# Nanobody substitutions against a WYL domain-containing protein from Acinetobacter bouvetii

Target, the WYL domain-containing protein (the sequence may be one domain of it): MQFAHDPEILMQLEEDEGIWFGKHKQEVLVSVRPEVALYFKQRHLFPEQSIEQEDAAGTLLIRCQIRHEMQLLPLVRFWIPYIKIIQPAHFQQKMEQDLQQYLLPVV

Starting nanobody, numbered sequentially along the chain: EVQLVESGGGLVQAGGSLRLSCVASGITFSEYWIAWYRQPPGNERDWVATISSDSSLYADSVKGRFTVSRDNAKNTLYLQMNSLEPEDTATYYCWDDYSSIWGQGTLVTVSS

Here is the predicted structure of the unmutated complex.
Amino acid sequence: MQFAHDPEILMQLEEDEGIWFGKHKQEVLVSVRPEVALYFKQRHLFPEQSIEQEDAAGTLLIRCQIRHEMQLLPLVRFWIPYIKIIQPAHFQQKMEQDLQQYLLPVV
Amino acid sequence: EVQLVESGGGLVQAGGSLRLSCVASGITFSEYWIAWYRQPPGNERDWVATISSDSSLYADSVKGRFTVSRDNAKNTLYLQMNSLEPEDTATYYCWDDYSSIWGQGTLVTVSS
Repeated sequence: MQFAHDPEILMQLEEDEGIWFGKHKQEVLVSVRPEVALYFKQRHLFPEQSIEQEDAAGTLLIRCQIRHEMQLLPLVRFWIPYIKIIQPAHFQQKMEQDLQQYLLPVV
Repeated sequence: EVQLVESGGGLVQAGGSLRLSCVASGITFSEYWIAWYRQPPGNERDWVATISSDSSLYADSVKGRFTVSRDNAKNTLYLQMNSLEPEDTATYYCWDDYSSIWGQGTLVTVSS
């Protein structure tokens, strides 16, 4: 049984519609490298996921719609380094800043 | 060490054309997903176009007017910008997916 290890199910149980009520949708574009592309072809893991392109190497360009960063960033973090956020650019910058902070020595 | 250097920016009249270049060192463009972004004055960076080995995707605001291409012998990415509008005024950056490295940017100003 894989139910407890499915990241989409875990995120949905933690992020019900009531938590995000009233927030405006925003469009996100992500790249997904071939190492994990099959998971996104088999399931909708991002809200309103649509695969826009696949290149010859198997990298996917995926469009989705989110109301809050918690619908996006936890899954992107789970799949580091195979998912990058192309638009909006500030989400990718936040990911990079968080990783840089994580690598700093503990004072 | 990966470095990206943009060039080709300048002042152009509305309706005009301009070609930007991004020269890479420390990385081979033909193997990676590379993108153009732009940052309008006082705004955050917006995605413009992405190219991989043999495919490209464009933001709706530039589709049909902008074309991304590459010259692998020169390890150079190009952005051909046609039918320029004042709203295209921005600093244009190239970005490398593998290393998450940005270039320094090149300024494009479109006058009406």

Every structure and every verdict on binding below comes from computational prediction; nothing here has been measured.

## Round 1: S55->D and D97->F

With S55->D in CDR2 and D97->F in CDR3, the design scores far below the template, which here is the starting nanobody. In the template, S55 makes only slight contact with the target's Q53, while D97 hydrogen-bonds to S31 and, through its backbone, to K84. With both substitutions in place the model finds no reliable placement for the nanobody, so there are no new contacts to read. One plausible reason is that F97 is too bulky for a spot that held a small side chain. The template stays as it was.

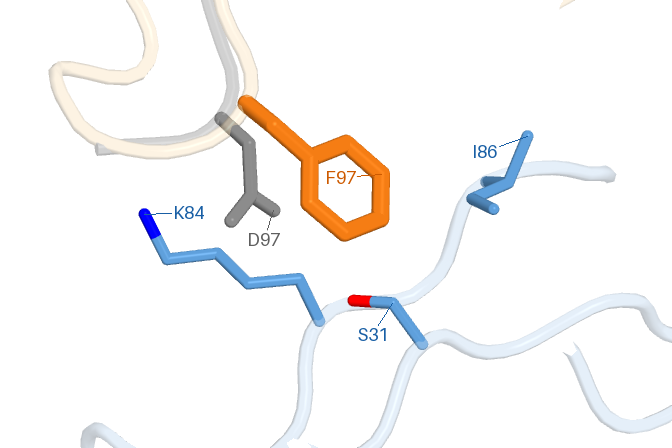
D97->F with the target's S31, K84 and I86; the old side chain is gray, the new one orange and the target's residues blue. Each close-up shows one of several predicted models, with close polar atoms joined by dashes; only those that persist from model to model count as bonds in the text.

## Round 2: S56->K and S100->K

This pair, S56->K in CDR2 and S100->K in CDR3, is much less likely to bind, by the model. S56 only grazes the target's Q53, but S100 hydrogen-bonds to both K84 and E96. The predicted docking becomes unreliable once the two lysines are in. A positive charge at 100 probably repels the target's K84, although E96 nearby could offset some of that. The starting nanobody remains the template.

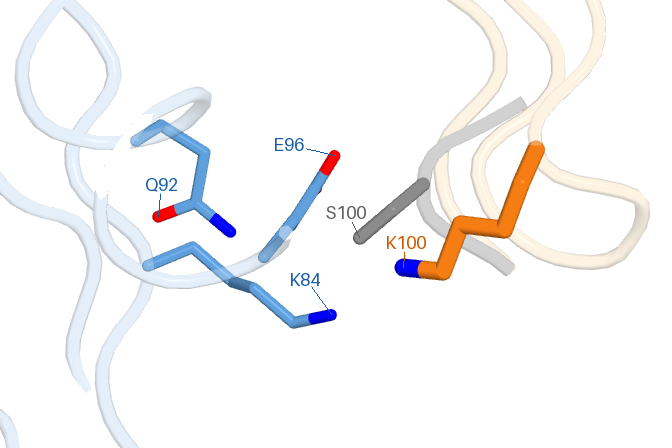
S100->K with the target's K84, Q92 and E96.

## Round 3: S52->N and S53->M

Neighboring CDR2 residues change here, S52->N and S53->M, and the predicted effect is strongly negative. S52 rests against the target's D55, and S53 lightly touches D55 and A56. Neither new side chain can be assigned contacts, because the complex is no longer placed with confidence. Both replacements are larger than serine, so crowding against this edge of the target is a reasonable guess. The template is unchanged.

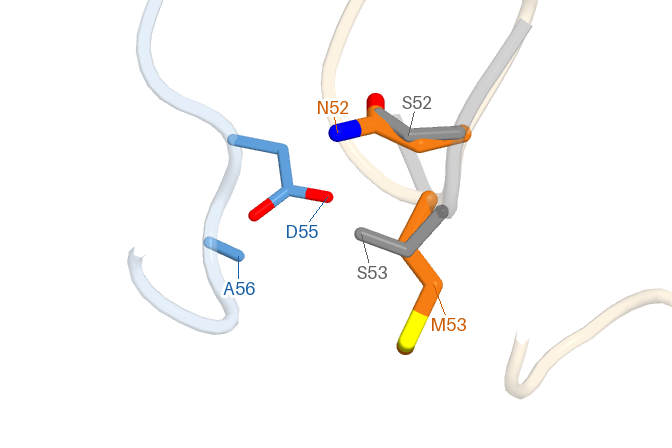
S52->N and S53->M, laid onto the earlier design's pose, with the target's D55 and A56.

## Round 4: T50->A and D97->N

T50->A in CDR2 and D97->N in CDR3 are together predicted to destabilize the complex severely. T50 has only a light contact with the target's I86, whereas D97 holds S31 by a hydrogen bond and K84 through its backbone. Asparagine is close to aspartate in size and still polar, but it has no charge. The contacts do not explain so large a fall, and the model offers no dependable pose to examine. The template carries on without these substitutions.

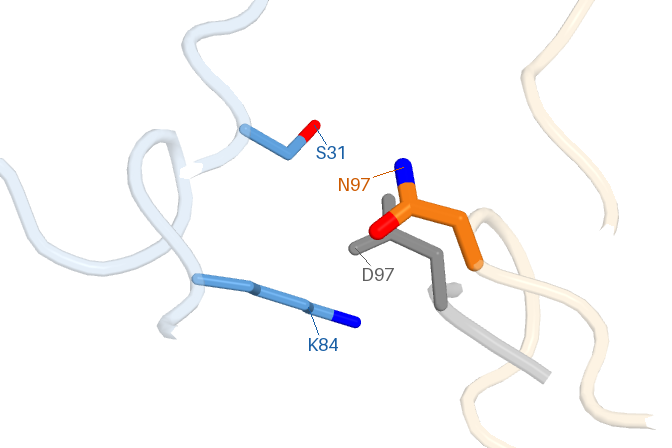
D97->N with the target's S31 and K84.

## Round 5: S52->H and S55->K

The design with S52->H and S55->K, both in CDR2, ranks far worse than the template. S52 packs against the target's D55, and S55 brushes Q53. Again the model cannot settle the nanobody on the target. Histidine and lysine are both much larger than serine, so lack of room is the simplest inference, and the opposite charges of K55 and the target's acidic residues evidently do not rescue the pair. Neither substitution is kept.

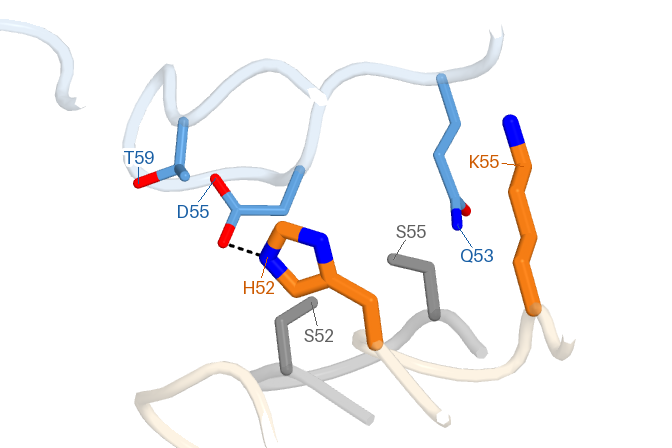
S52->H and S55->K with the target's Q53, D55 and T59.

## Round 6: D97->E and S100->D

Two CDR3 substitutions, D97->E and S100->D, leave the design scoring below the template, by a plain margin. D97 is the residue bonded to the target's S31 and K84; S100 bonds to K84 and E96. E97 keeps the charge but is longer, and D100 adds a second acid. The pose is again too uncertain to show what replaces the old contacts. Repulsion between D100 and the target's E96 may contribute. The template is still the starting nanobody.

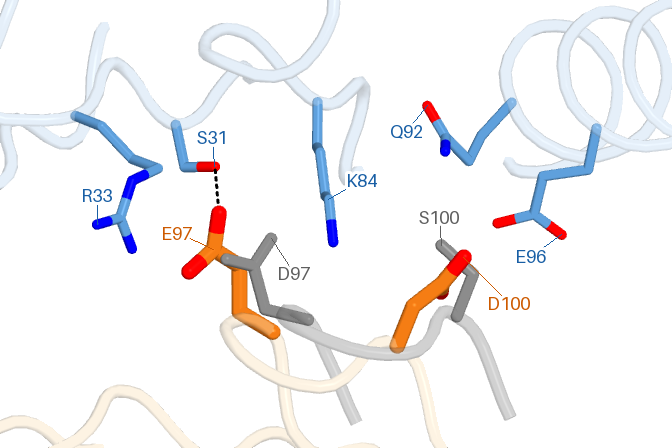
D97->E and S100->D with the target's S31, R33, K84, Q92 and E96.

## Round 7: W33->I and S56->T

W33->I in CDR1, joined by S56->T in CDR2, is predicted to stabilize the complex, and the pair becomes the new template. W33 packs on the target's D55, T59 and L61. I33 keeps all three of those contacts and adds a backbone hydrogen bond to D55. At position 56, threonine touches Q53 as lightly as serine did. A smaller side chain that is still hydrophobic may suit this surface better than tryptophan, though the two substitutions are not tested apart.

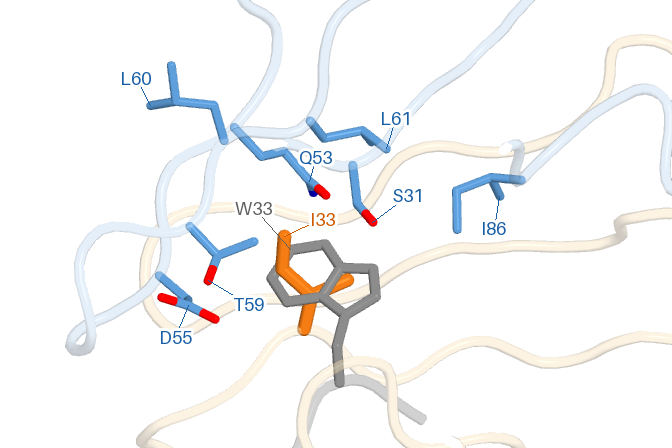
W33->I with the target's S31, Q53, D55, T59, L60, L61 and I86.

## Round 8: Y32->I and D97->F

On the new template, Y32->I in CDR1 and D97->F in CDR3 have a strongly negative predicted effect. Y32 packs on the target's A57, and D97 still bonds to S31 and, by its backbone, to K84. With the pair in place, confidence in the pose is lost. F97 has now failed on two templates, each time with a different partner, which fits the idea that it is too bulky here but does not prove it. The round 7 design remains the template.

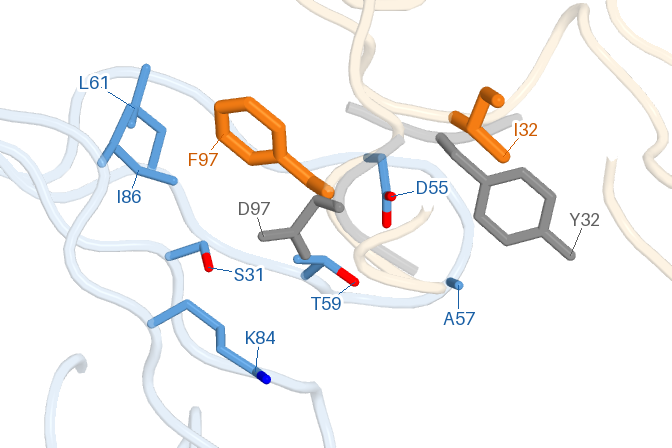
Y32->I and D97->F with the target's S31, D55, A57, T59, L61, K84 and I86.

## Round 9: S52->N and D97->Y

S52->N in CDR2 and D97->Y in CDR3 make the design far less likely to bind, by the model, even though the new contacts look respectable. S52, which packs on the target's Q53 in this template, gives way to N52, which packs on and hydrogen-bonds to D55. Y97 loses the hydrogen bond to S31 but packs on S31, R33 and K84 and keeps the backbone bond to K84. W47 gains a backbone bond to Q87, while T50 loses L61 and L57 loses E52. These changes do not clearly explain the size of the drop; the bulk of Y97 is one possible cause. The template holds.

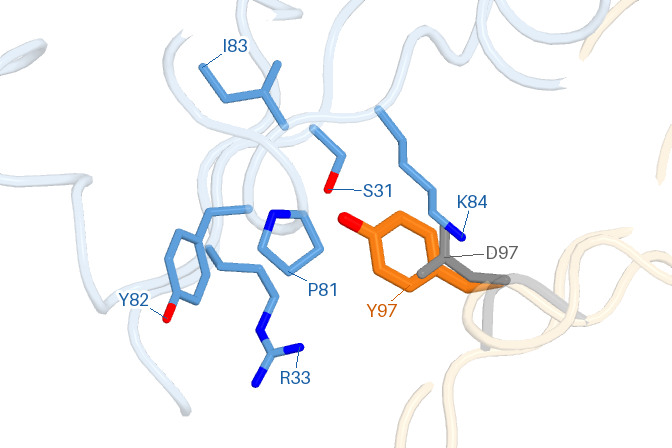
D97->Y with the target's S31, R33, P81, Y82, I83 and K84, the old binder laid onto the new pose.

## Round 10: S52->Q and Y98->S

The substitutions S52->Q in CDR2 and Y98->S in CDR3 rank worse than the template. Q52 gains a good deal: it packs on the target's D55, hydrogen-bonds to it, and bonds to the backbone of T59. E44 also picks up a bond to H90. On the other side, Y98 had packed on R33, and S98 only grazes K84. W95 loses its packing on K84, T50 loses L61 and L57 loses E52. The likeliest cost is the aromatic surface given up at 98, which serine cannot replace. Neither change is carried forward.

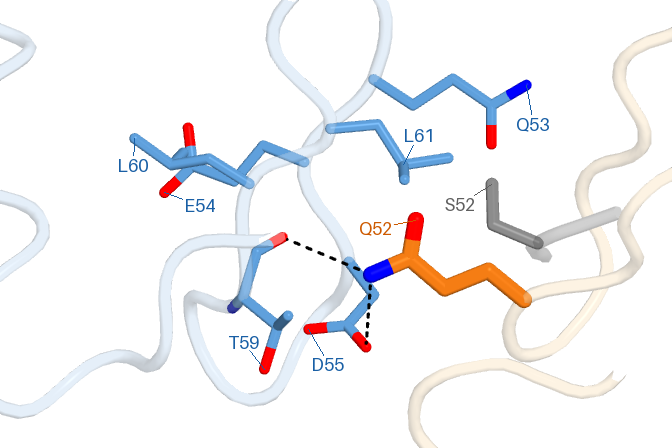
S52->Q with the target's Q53, E54, D55, T59, L60 and L61.

## Round 11: I51->D and S100->L

I51->D in CDR2 and S100->L in CDR3 are predicted to destabilize the complex. I51 has only a faint contact with the target's Q53, and D51 has no lasting one. S100 hydrogen-bonds to K84; L100 packs on K84 instead, and D97 also comes to pack there. Since contact with K84 is not short, the cost may lie in putting a charge at 51 where a hydrophobic side chain had been. The round 7 design stays the template.

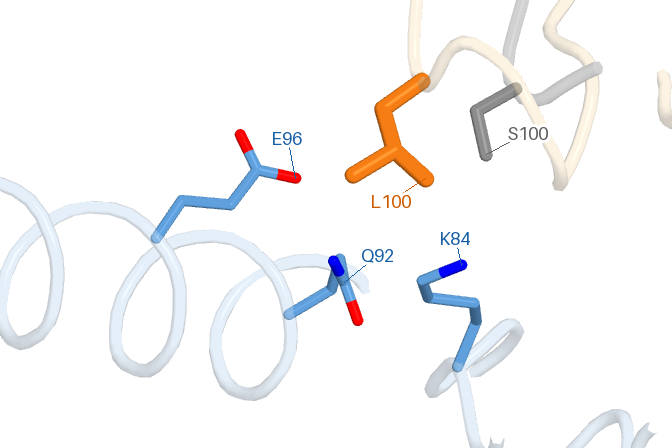
S100->L with the target's K84, Q92 and E96.

## Round 12: E31->D and I51->T

With E31->D in CDR1 and I51->T in CDR2, the design scores above the template and replaces it. E31 is joined to the target's A56 by a hydrogen bond between the two backbones. D31 keeps that bond and also packs on A56. T51 touches Q53 as faintly as I51 did. The shorter acid may sit more comfortably beside A56, but the result belongs to the pair.

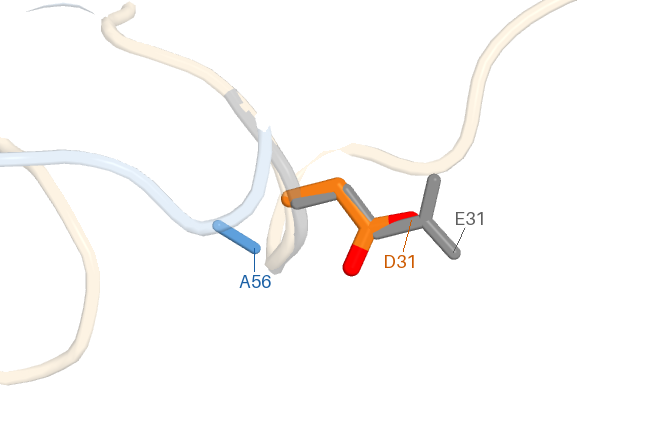
E31->D with the target's A56.

## Round 13: F29->I and D97->V

F29->I in CDR1 and D97->V in CDR3 are more likely to bind, by the model, and become the template. Position 29 has no steady target contact before or after. D97 gives up its hydrogen bond to S31, and V97 only lightly touches S31 and T59. Elsewhere, I33 gains packing on Q53 and E54 but loses L61, Y98 gains P34, and Y37 loses A89. The new hydrophobic contacts may outweigh the lost bond; which substitution brings them about is not shown.

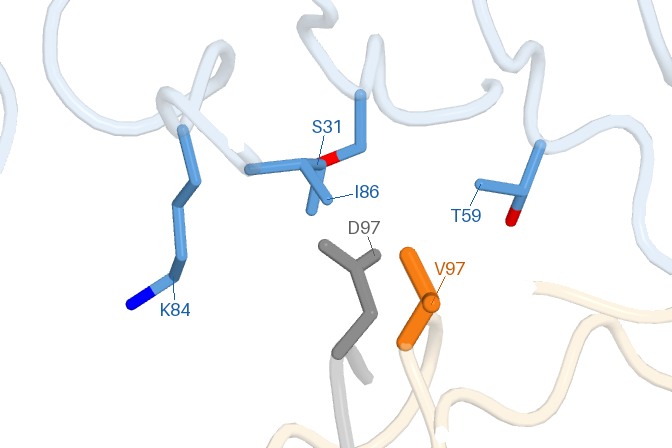
D97->V with the target's S31, T59, K84 and I86.

## Round 14: Y32->H and T51->I

Y32->H in CDR1 and T51->I in CDR2 leave the predicted binding essentially level with the template, so they are not adopted. Y32 packs on the target's A57, while H32 only skims D55. Position 51 keeps its faint touch on Q53 with either residue. E44 gains packing on A89 and T50 a hydrogen bond to Q53, but I33 loses its backbone bond to D55 and its packing on T59. The gains and losses may simply cancel.

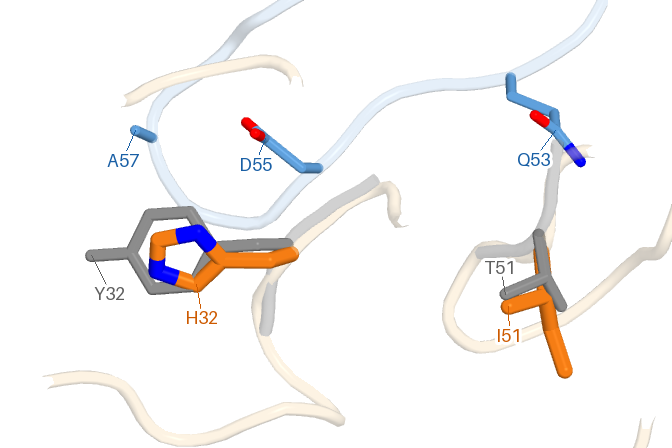
Y32->H and T51->I with the target's Q53, D55 and A57.

## Round 15: S55->Y and S100->Q

S55->Y in CDR2 and S100->Q in CDR3 rank worse than the template. In this template S55 hydrogen-bonds to the target's Q53 through both its backbone and its side chain. Y55 loses both bonds and makes one to the backbone of E52. Q100 adds only light contact with R33 to the light contact S100 had with K84. Y32 also loses A57, and I33 loses its backbone bond to D55 and its packing on T59. Tyrosine is probably too large to keep the close pairing with Q53. The round 13 design is retained.

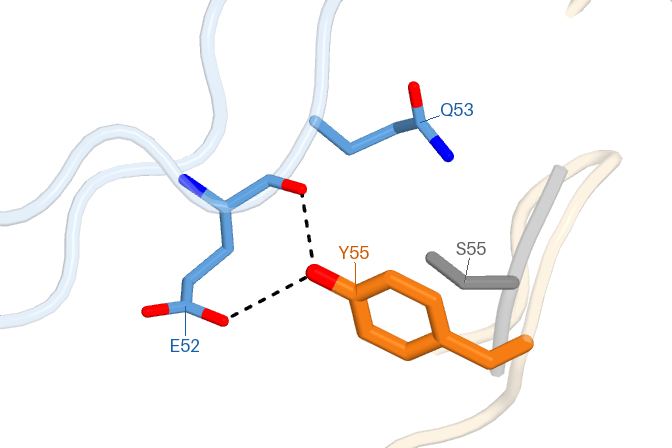
S55->Y with the target's E52 and Q53.

## Round 16: L57->Y and S100->Y

The predicted effect of L57->Y in CDR2 and S100->Y in CDR3 is strongly negative. L57 packs on the target's E52, Q53 and L61. Y57 keeps the first two and adds a hydrogen bond to E52, but loses L61. Y100 packs on R33 and K84 and bonds to the backbone of P81, where S100 had barely reached K84. I33 loses T59. Losing the hydrophobic match with L61 may matter, yet the contacts alone do not account for so large a fall. The template is not replaced.

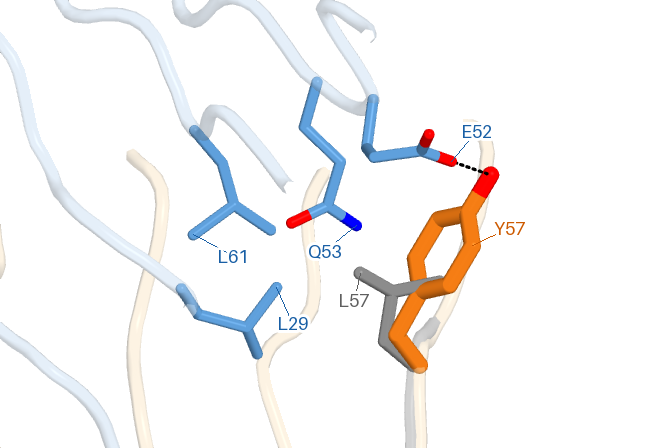
L57->Y with the target's L29, E52, Q53 and L61.

## The best design overall

The round 13 design is the best of the series, and it ranks far better than the starting nanobody. It differs by F29->I, E31->D, W33->I, I51->T, S56->T and D97->V.

Best design: EVQLVESGGGLVQAGGSLRLSCVASGITISDYIIAWYRQPPGNERDWVATTSSDSTLYADSVKGRFTVSRDNAKNTLYLQMNSLEPEDTATYYCWDVYSSIWGQGTLVTVSS

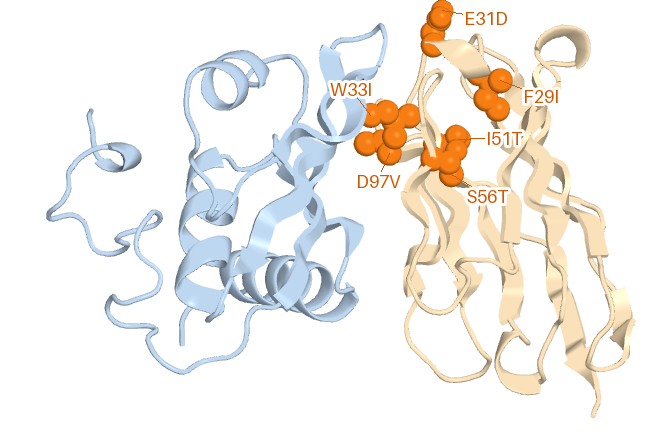
The whole complex, target pale blue and binder pale orange, with the side chains that differ from the start as orange spheres.

## What this target wants from a binder

The predictions favor a CDR1 and CDR2 that lie closely along the target's stretch from E52 to L61. At 33, they favor a medium-sized hydrophobic residue: I33 packs on Q53, E54, D55 and T59. At 31, a short acid beside A56 does well, although that gain is shared with I51->T. Tyrosine at 32 packs on A57, but histidine came out level in the one pair that tried it.

In CDR2, small residues at 52 and 55 are the safest choice. Every larger replacement at 52 fell, even those that gained hydrogen bonds, and so did aspartate, lysine and tyrosine at 55, where serine holds Q53. All these came with partners, so the lesson is strong in pattern but not isolated. Leucine at 57 suits L61. Position 51 accepts threonine, while aspartate there was part of a losing pair.

In CDR3, position 97 is best with valine so far, alongside I29; phenylalanine and tyrosine failed in every pairing, so bulky aromatics are best avoided. The hydrogen bond to S31 looks dispensable in that setting. Keep Y98, which packs on R33, P34 and A57. Serine at 100 outlasted lysine, aspartate, leucine, glutamine and tyrosine, always in pairs.

Y37, W47 and W95 were never varied. Their contacts with L29, K84, I86 and Q87 make a broad, largely aromatic patch that is worth preserving until tested. The clearest gap is single substitutions, above all at 33, 97 and 100.